Substitution analysis of a minibinder against MepB

The target is MepB, a protein of the mep operon from Bacillota, and the sequence used here may be a single domain of it.

Target sequence: MNEFYQALTYVNKIFYEPNHLIINAIQEEAQNSDYGAGIFQLNSKSVRFRVAKITPNKIGQFVVFWEKDQANKNQAFSYEKATDLLVINTFTSDNHFGQFVFPKEVLVKQNILKTPTTKGKMAIRVYPRWEHPTSKQALETQKWQLAYFIEVNNTNRFPGQELLKLYS

Starting binder, 66 residues: MEEFVDFFEPFFVNNDIDFEEFYELLKAIFEDDDDFDMTEAEFRYFVRQIYREIERRLRRERRRRR

Structure prediction before any mutation:
Amino acid sequence: MNEFYQALTYVNKIFYEPNHLIINAIQEEAQNSDYGAGIFQLNSKSVRFRVAKITPNKIGQFVVFWEKDQANKNQAFSYEKATDLLVINTFTSDNHFGQFVFPKEVLVKQNILKTPTTKGKMAIRVYPRWEHPTSKQALETQKWQLAYFIEVNNTNRFPGQELLKLYS
Amino acid sequence: MEEFVDFFEPFFVNNDIDFEEFYELLKAIFEDDDDFDMTEAEFRYFVRQIYREIERRLRRERRRRR
Repeated sequence: MNEFYQALTYVNKIFYEPNHLIINAIQEEAQNSDYGAGIFQLNSKSVRFRVAKITPNKIGQFVVFWEKDQANKNQAFSYEKATDLLVINTFTSDNHFGQFVFPKEVLVKQNILKTPTTKGKMAIRVYPRWEHPTSKQALETQKWQLAYFIEVNNTNRFPGQELLKLYS
Repeated sequence: MEEFVDFFEPFFVNNDIDFEEFYELLKAIFEDDDDFDMTEAEFRYFVRQIYREIERRLRRERRRRR
């Protein structure tokens, strides 16, 4: 079982299923497969799914998301082709799990999606709540990212639970 | 340097990545750091060394498989 299906099976079991979120139209992505790449529908929302990797010798985690242009070159996803949500899963070595759920409008605001006026980004660093960056720039990045961060645990209430509405 | 070579080498096996694309990936890693005060030329040179080492390893792999 590849990384996408392994991660999706886990996330579905511990997070989507218990919260009555129904996965449909699952499709693995060939591009970025090293980062658990796939797309699916979750209720009424289209989702691009990724699994981040711990950055070598640096605080935070690293994730890629690109598409091929007409010349078969890598580029940032365009706003026109973007899914409703970009979902980035983060894990610790102790199996602690958190999920960033970024609406495409946020991705535009942060210059991540390609638009006629911006080239976008093919990769970002993410800072889950358990990461403690010290630089001013990293703290600013973490601040806006944590507004979209969900931590699922074994209780009836969990940090970021209000963000489940992004899936509806 | 060696940690980034190790981190990205499998990625080059699975993806066609040119230097400018790889530069953008490394920029995404480093742009939030306190010590990201390198000039663009200095950072580009750093990224070029990583890129060259990955290419060298892949050429060795191709020779062994021939």

The site centres on strands carrying target F62, V64 and W66. Around them lie the loop with P56 and K58, the strand residues K73, N74 and R125, and a pocket lined by Y127, S135, Q137, A138 and T141. The binder meets this surface with its first two helices and the loop after each.

All structures and effects come from computational comparison of modelled complexes, and none is measured. Each mutant is built on the parent, the best design at that point. Substituted residues always belong to the binder, and their contact partners to the target.

Mutant 1 carries F4H, E21D and D32N. In helix 1, F4 rests on target P56. In helix 2, E21 hydrogen-bonds to the side chain and backbone of target N74 and touches M122, while the loop residue D32 hydrogen-bonds to target Y127, T141 and the S135 backbone. Predicted affinity goes down sharply. H4 leaves P56 and only grazes K58, D21 loses the backbone bond, and N32 trades T141 for Q137. Losing the hydrophobic cover on P56 or the charge in the pocket could each explain the drop.

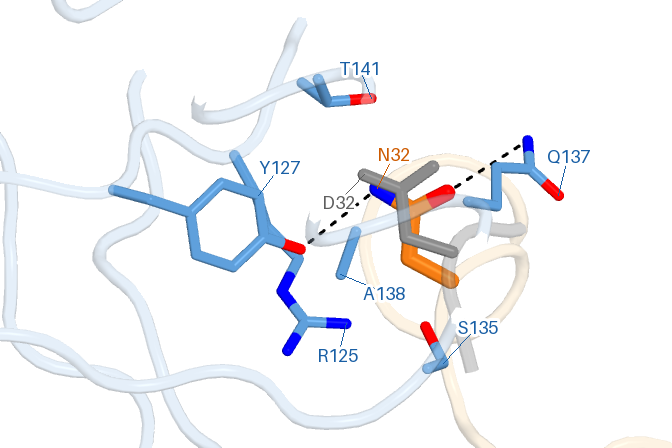
D32N with target R125, Y127, S135, Q137, A138 and T141, the old side chain in gray, the new one in orange and the target residues in blue. These views use one predicted model apiece and draw its polar contacts as dashes; some don't hold up in repeat predictions, and the text doesn't count them.

Mutant 2 carries F4M and E21R, replacing the ring on target P56 and the acid bonded to target N74. With these in place, modelled binding is weaker than for the parent. M4 still reaches P56. R21 keeps only the backbone bond to N74 and lies against target K73. A positive charge beside a lysine is a plausible cost, although F4M may contribute.

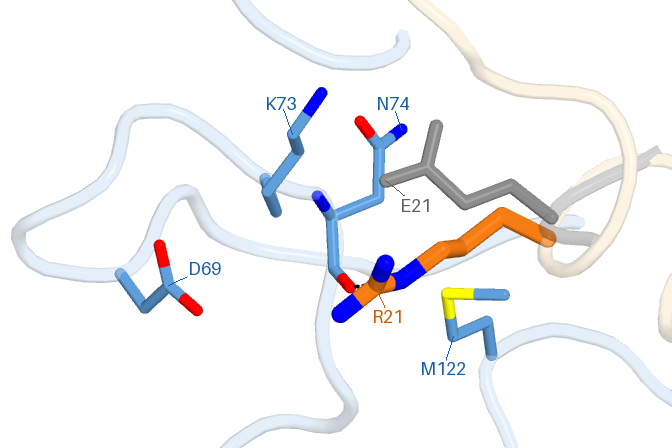
E21R with target D69, K73, N74 and M122.

Mutant 3 carries N15D, I29L and D34E. The loop residue N15 lies on target W66, and binder D34 touches target S135. I29, in helix 2, sits against target T55, K58 and F62, with its backbone bonded to R125. Predicted binding rises, and this mutant becomes the parent. D15 and E34 keep the old partners, while L29 adds side-chain contact with R125. The contacts change too little to say which substitution helps.

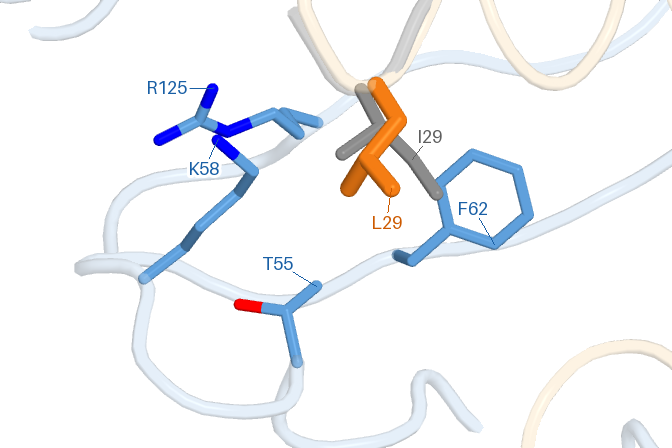
I29L with target T55, K58, F62 and R125.

Mutant 4 carries F11L and D32E. F11, in helix 1, covers target Y35, V64 and W66, and D32 bonds to target Y127, T141 and the S135 backbone. Against the parent, the pair is predicted to give a better binder, and both substitutions are carried forward in the new parent. L11 holds Y35 and W66 but lets go of V64. E32 keeps its hydrogen bonds and now also fits against T141. The longer acid may fill the pocket better, though the leucine could share the credit.

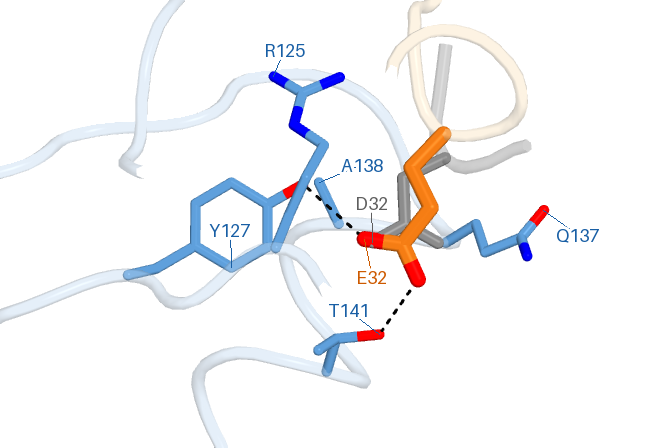
D32E with target R125, Y127, Q137, A138 and T141.

Mutant 5 carries K27Y in helix 2, with Q49R and I50A in helix 3. None of the old residues makes lasting contact with the target. Predicted affinity goes down. The new residues also stay clear, while binder F4 loses target P56 and binder D33 loses its close fit against target K58. The effect seems indirect, perhaps because trimming I50 loosens the binder's own fold.

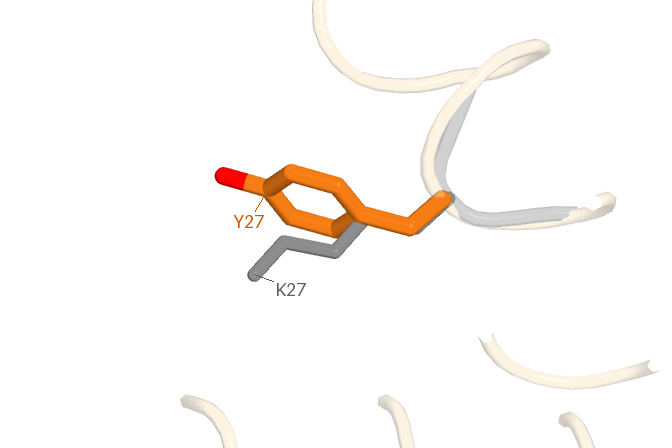
K27Y, with no target residue near enough to draw.

Mutant 6 carries E21R and L25G, both in helix 2. E21 bonds to target N74, and L25 nestles against target W66 and M122. With these in place, computed binding is far weaker than for the parent. R21 again loses the side-chain bond to N74, and G25 only brushes F62 and A123. Glycine strips out a hydrophobic contact and tends to destabilize helices, which probably adds to any cost of the arginine.

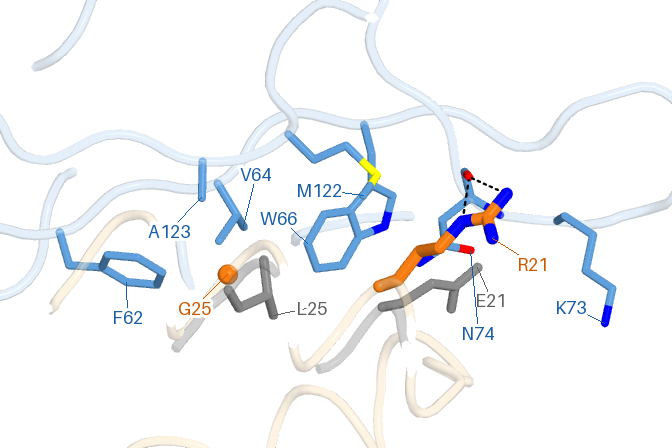
E21R and L25G with target F62, V64, W66, K73, N74, M122 and A123.

Mutant 7 carries Y23V, F30L and E40P. F30, in helix 2, leans on target K58, whereas Y23 in the same helix and E40 in helix 3 are off the interface. Predicted binding stays about level, and the parent is kept. L30 still meets K58, and V23 and P40 find no partner. An aliphatic side chain apparently serves as well as a ring against this lysine.

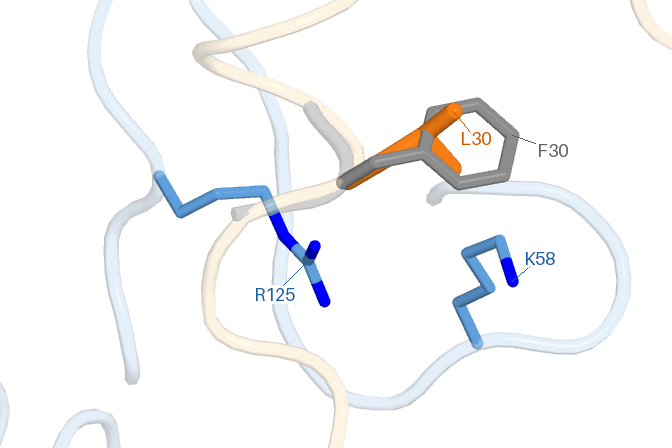
F30L with target K58 and R125.

Mutant 8 carries Y45A and R52D, at helix 3 positions that do not engage the target. The pair is predicted to leave binding essentially unchanged. Neither new residue reaches the target, which is probably why removing a ring and reversing a charge matter so little.

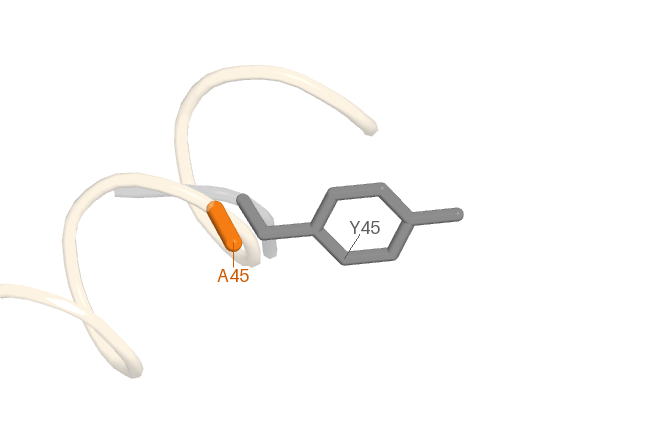
Y45A, with no target residue in drawing range.

Mutant 9 carries E9Q in helix 1, together with Y45A. Both old residues lie outside the interface. Predicted affinity stays about the same. Q9 and A45 remain outside it too. Binder D15 picks up a hydrogen bond to target W66 and a salt bridge to target K68, with no evident benefit.

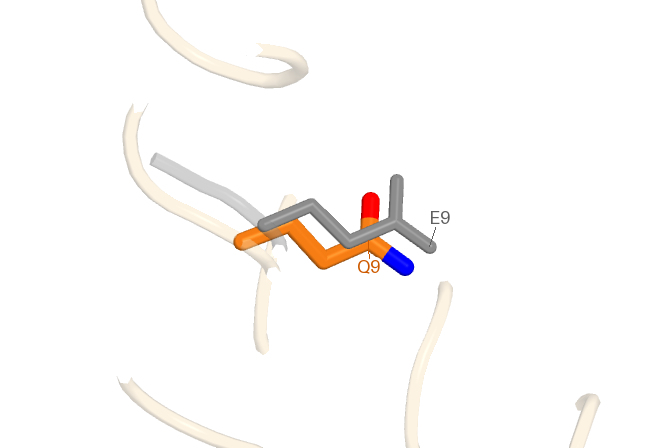
E9Q, with no target residue close enough to show.

Mutant 10 carries A28M and F30E in helix 2. A28 sits against target A123, and F30 against target K58. With these in place, modelled binding is much weaker than for the parent. M28 still touches A123 and E30 forms a salt bridge with K58, but binder E24 loses its bridge to target K119 and binder D33 fits less closely against K58. Methionine may be too bulky here, or an exposed ion pair may be a poor replacement for nonpolar contact.

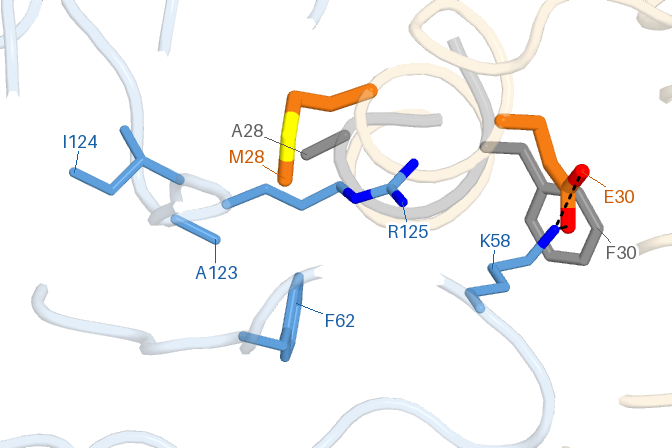
A28M and F30E with target K58, F62, A123, I124 and R125.

Mutant 11 carries I17V and E21D. The loop residue I17 touches target W66, and E21 bonds to target N74. Predicted binding stays roughly level. V17 still reaches W66, and D21 keeps the N74 side chain and M122 while giving up the backbone bond. That bond seems dispensable, which points to F4H or D32N as the likelier cause in mutant 1.

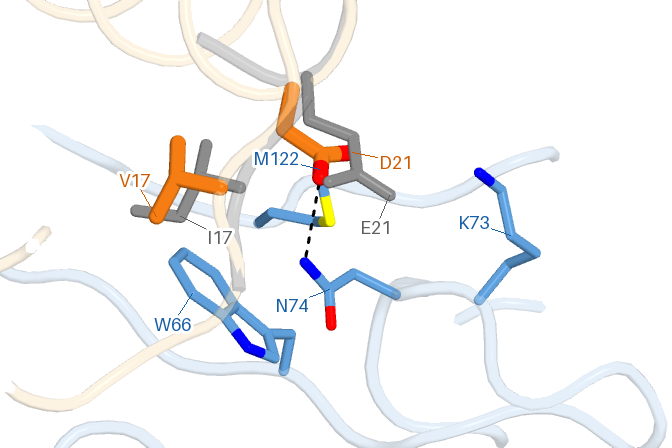
E21D and I17V with target W66, K73, N74 and M122.

Mutant 12 carries I17V, E21D and E31K. I17 and E21 contact target W66 and N74, while E31, in helix 2, only skims target Q137. Against the parent, the set is predicted to give a far poorer binder. The binder docks differently: V17 leaves the target, D21 pairs with target K58 and R125, and K31 bridges to target D34 close to the like-charged K53. Only E31K separates this mutant from mutant 11, so the charge reversal is responsible in this background. It may weaken the acidic stretch that positions the binder on a basic surface.

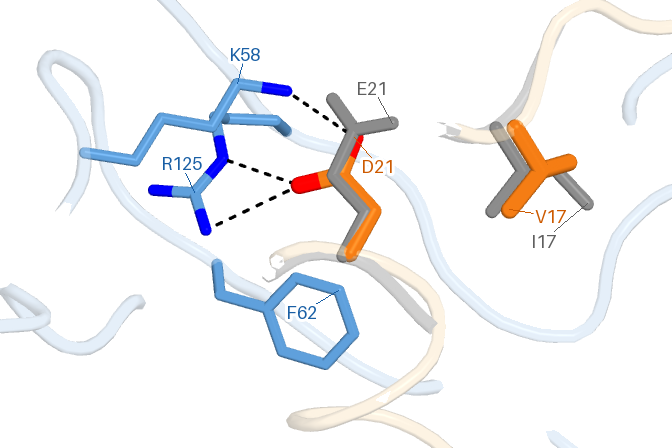
E21D and I17V with target K58, F62 and R125, the old binder overlaid on the new pose.

Mutant 13 carries N14S and L29I. N14, in helix 1, hydrogen-bonds to target S33, and L29 sits against target T55, K58 and F62. Predicted affinity stays about the same. S14 is left with glancing contacts, while I29 keeps all of the leucine's partners. Either isomer seems to fit, so the gain in mutant 3 may owe more to N15D or D34E.

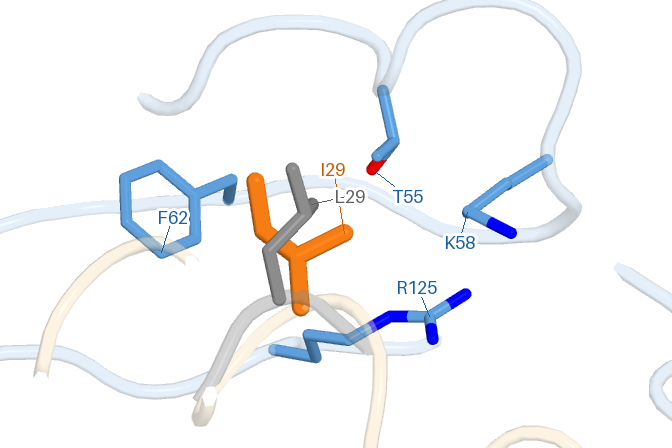
L29I with target T55, K58, F62 and R125.

Mutant 14 carries D16E and F30L. The loop residue D16 bonds through its backbone to target N74, and F30 leans on target K58. With these in place, computed binding is about the same as for the parent. Both contacts survive. A backbone bond should depend little on side-chain length, and leucine again stands in for phenylalanine.

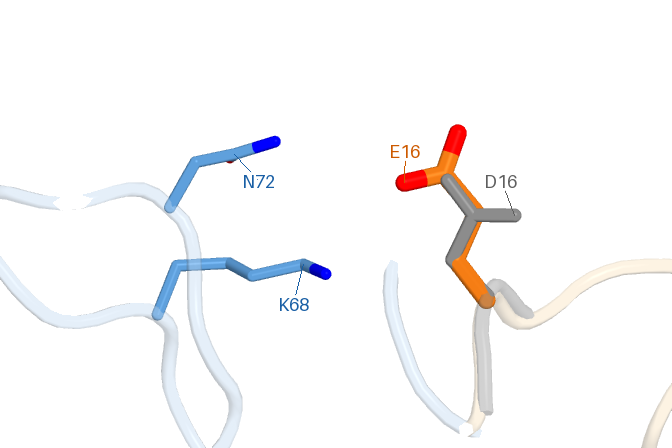
D16E with target K68 and N72.

Mutant 15 carries N14H and E21D, at the residues bonded to target S33 and N74 respectively. Predicted binding stays about level. H14 merely brushes target S33 and D34, and D21 behaves as in mutant 11. Since serine and histidine both give up the S33 bond without clear cost, it probably contributes little.

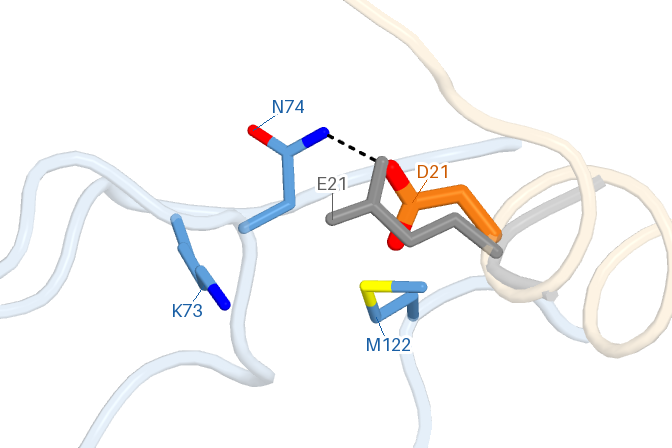
E21D with target K73, N74 and M122.

Mutant 16 carries F8W and F30D. F8, in helix 1, rests on target F62, and F30 on target K58. The pair is predicted to give a much poorer binder than the parent. The model cannot place this mutant reliably, so there are no contacts to interpret. Tryptophan may crowd F62, and an acid at position 30 again accompanies a large loss, but neither is tested alone.

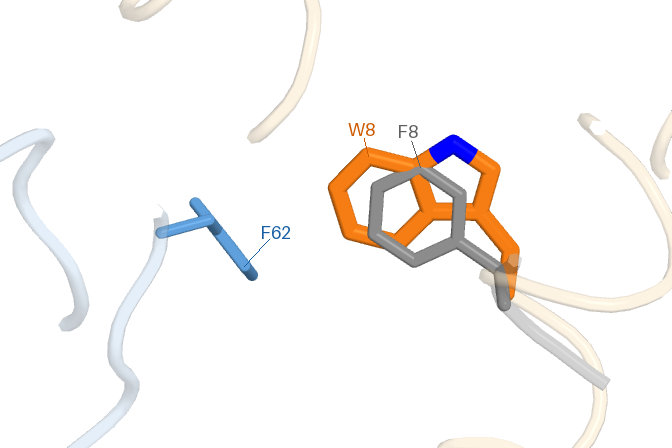
F8W with target F62.

Mutant 17 carries E3I and E21D. E3, in helix 1, touches target P56 and hydrogen-bonds to N57, while E21 holds target N74. Predicted affinity stays much the same. I3 keeps P56 without the N57 bond, and D21 keeps the N74 side chain. A hydrogen bond at this edge of the site appears to be worth little.

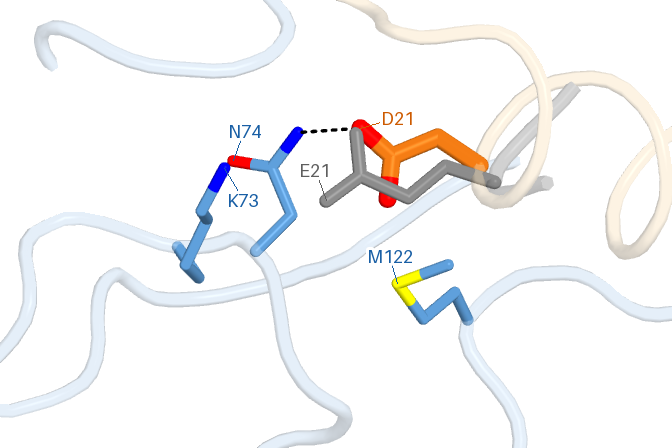
E21D beside target K73, N74 and M122.

Mutant 18 carries E21Q and L25Y. E21 bonds to target N74, and L25 fits against target W66 and M122. With these in place, modelled binding is weaker than for the parent. Q21 keeps only the side-chain bond to N74. Y25 spreads over target F62, V64, M122 and A123 and hydrogen-bonds to W66, but binder L11 loses W66 and binder E24 loses target K119. The ring may displace its neighbours, and removing the charge at position 21 may also cost something.

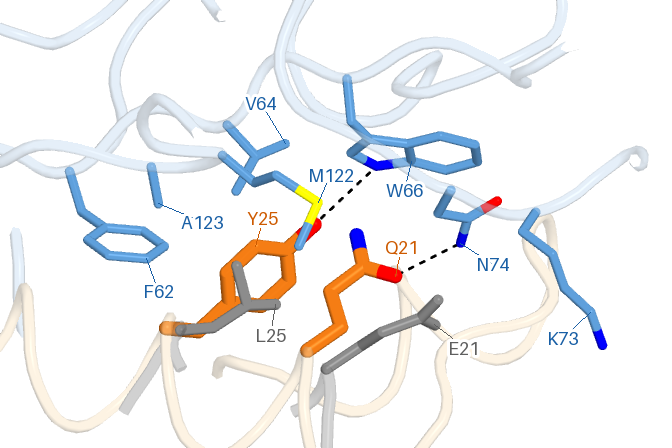
L25Y and E21Q with target F62, V64, W66, K73, N74, M122 and A123.

Mutant 19 carries P10K and D15L. P10, in helix 1, lies just within reach of target D34 and K53. D15 touches target W66 and hydrogen-bonds to the backbone of target N32. Predicted binding drops steeply. K10 lies against target D34 without forming a salt bridge, and L15 keeps W66 but loses the N32 bond. That polar contact may matter, or replacing the proline may reshape helix 1.

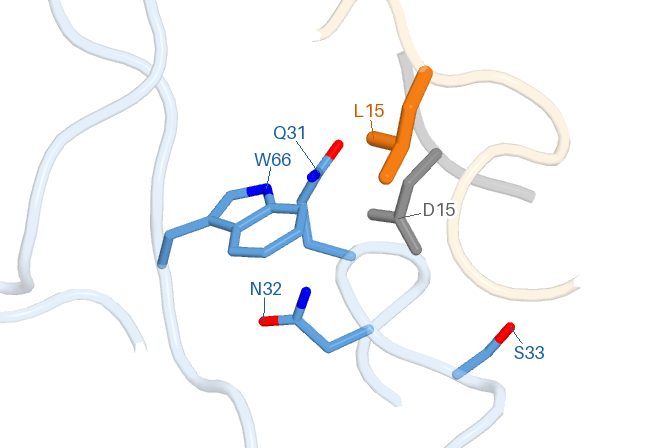
D15L with target Q31, N32, S33 and W66.

The best design overall is mutant 4, which carries F11L, N15D, I29L, D32E and D34E. It is predicted to bind far better than the starting design, and its interface is modelled with confidence.

Final binder: MEEFVDFFEPLFVNDDIDFEEFYELLKALFEEDEDFDMTEAEFRYFVRQIYREIERRLRRERRRRR

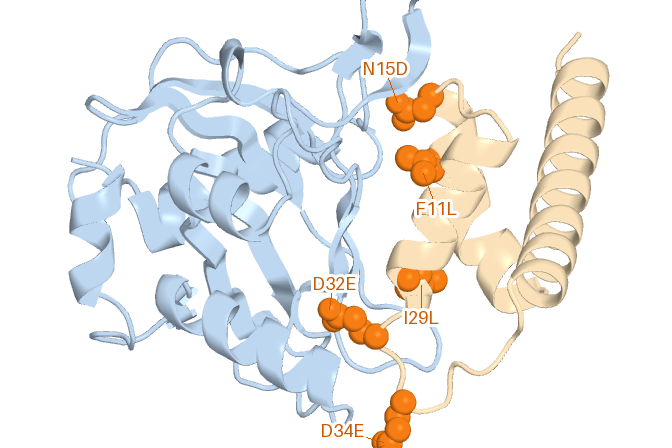
The final complex, with the target in pale blue, the binder in pale orange and the side chains that differ from the start as orange spheres.

The predictions favor a hydrophobic centre of moderate bulk, although most positions are tested only in combination. Binder F4, F7 and F8 cover target P56 and F62, while binder L11, I17 and L25 surround target W66. Position 28 stays small against target A123. Position 29 takes leucine or isoleucine against target T55, K58 and F62, and position 30 takes phenylalanine or leucine beside target K58.

Around that centre, the predictions favor acids. Binder D15 lies by target N32 and W66, and glutamate or aspartate at position 21 holds target N74. Binder E24 pairs with target K119. In the run from binder E31 to E34, E32 fills the pocket at target Y127 and T141, and D33 bridges to target K58 and R125. Positions 3, 9, 14, 16, 23, 40, 45 and 52 tolerate the substitutions tried.

The clearest thing to avoid is lysine at position 31. Lower predicted affinity also accompanies arginine or glutamine at 21, glycine or tyrosine at 25, an acid at 30 and extra bulk at 8 or 28, as well as the combinations F4H with D32N, P10K with D15L, and K27Y with Q49R and I50A. For this target, the models prefer snug nonpolar side chains inside an acidic rim.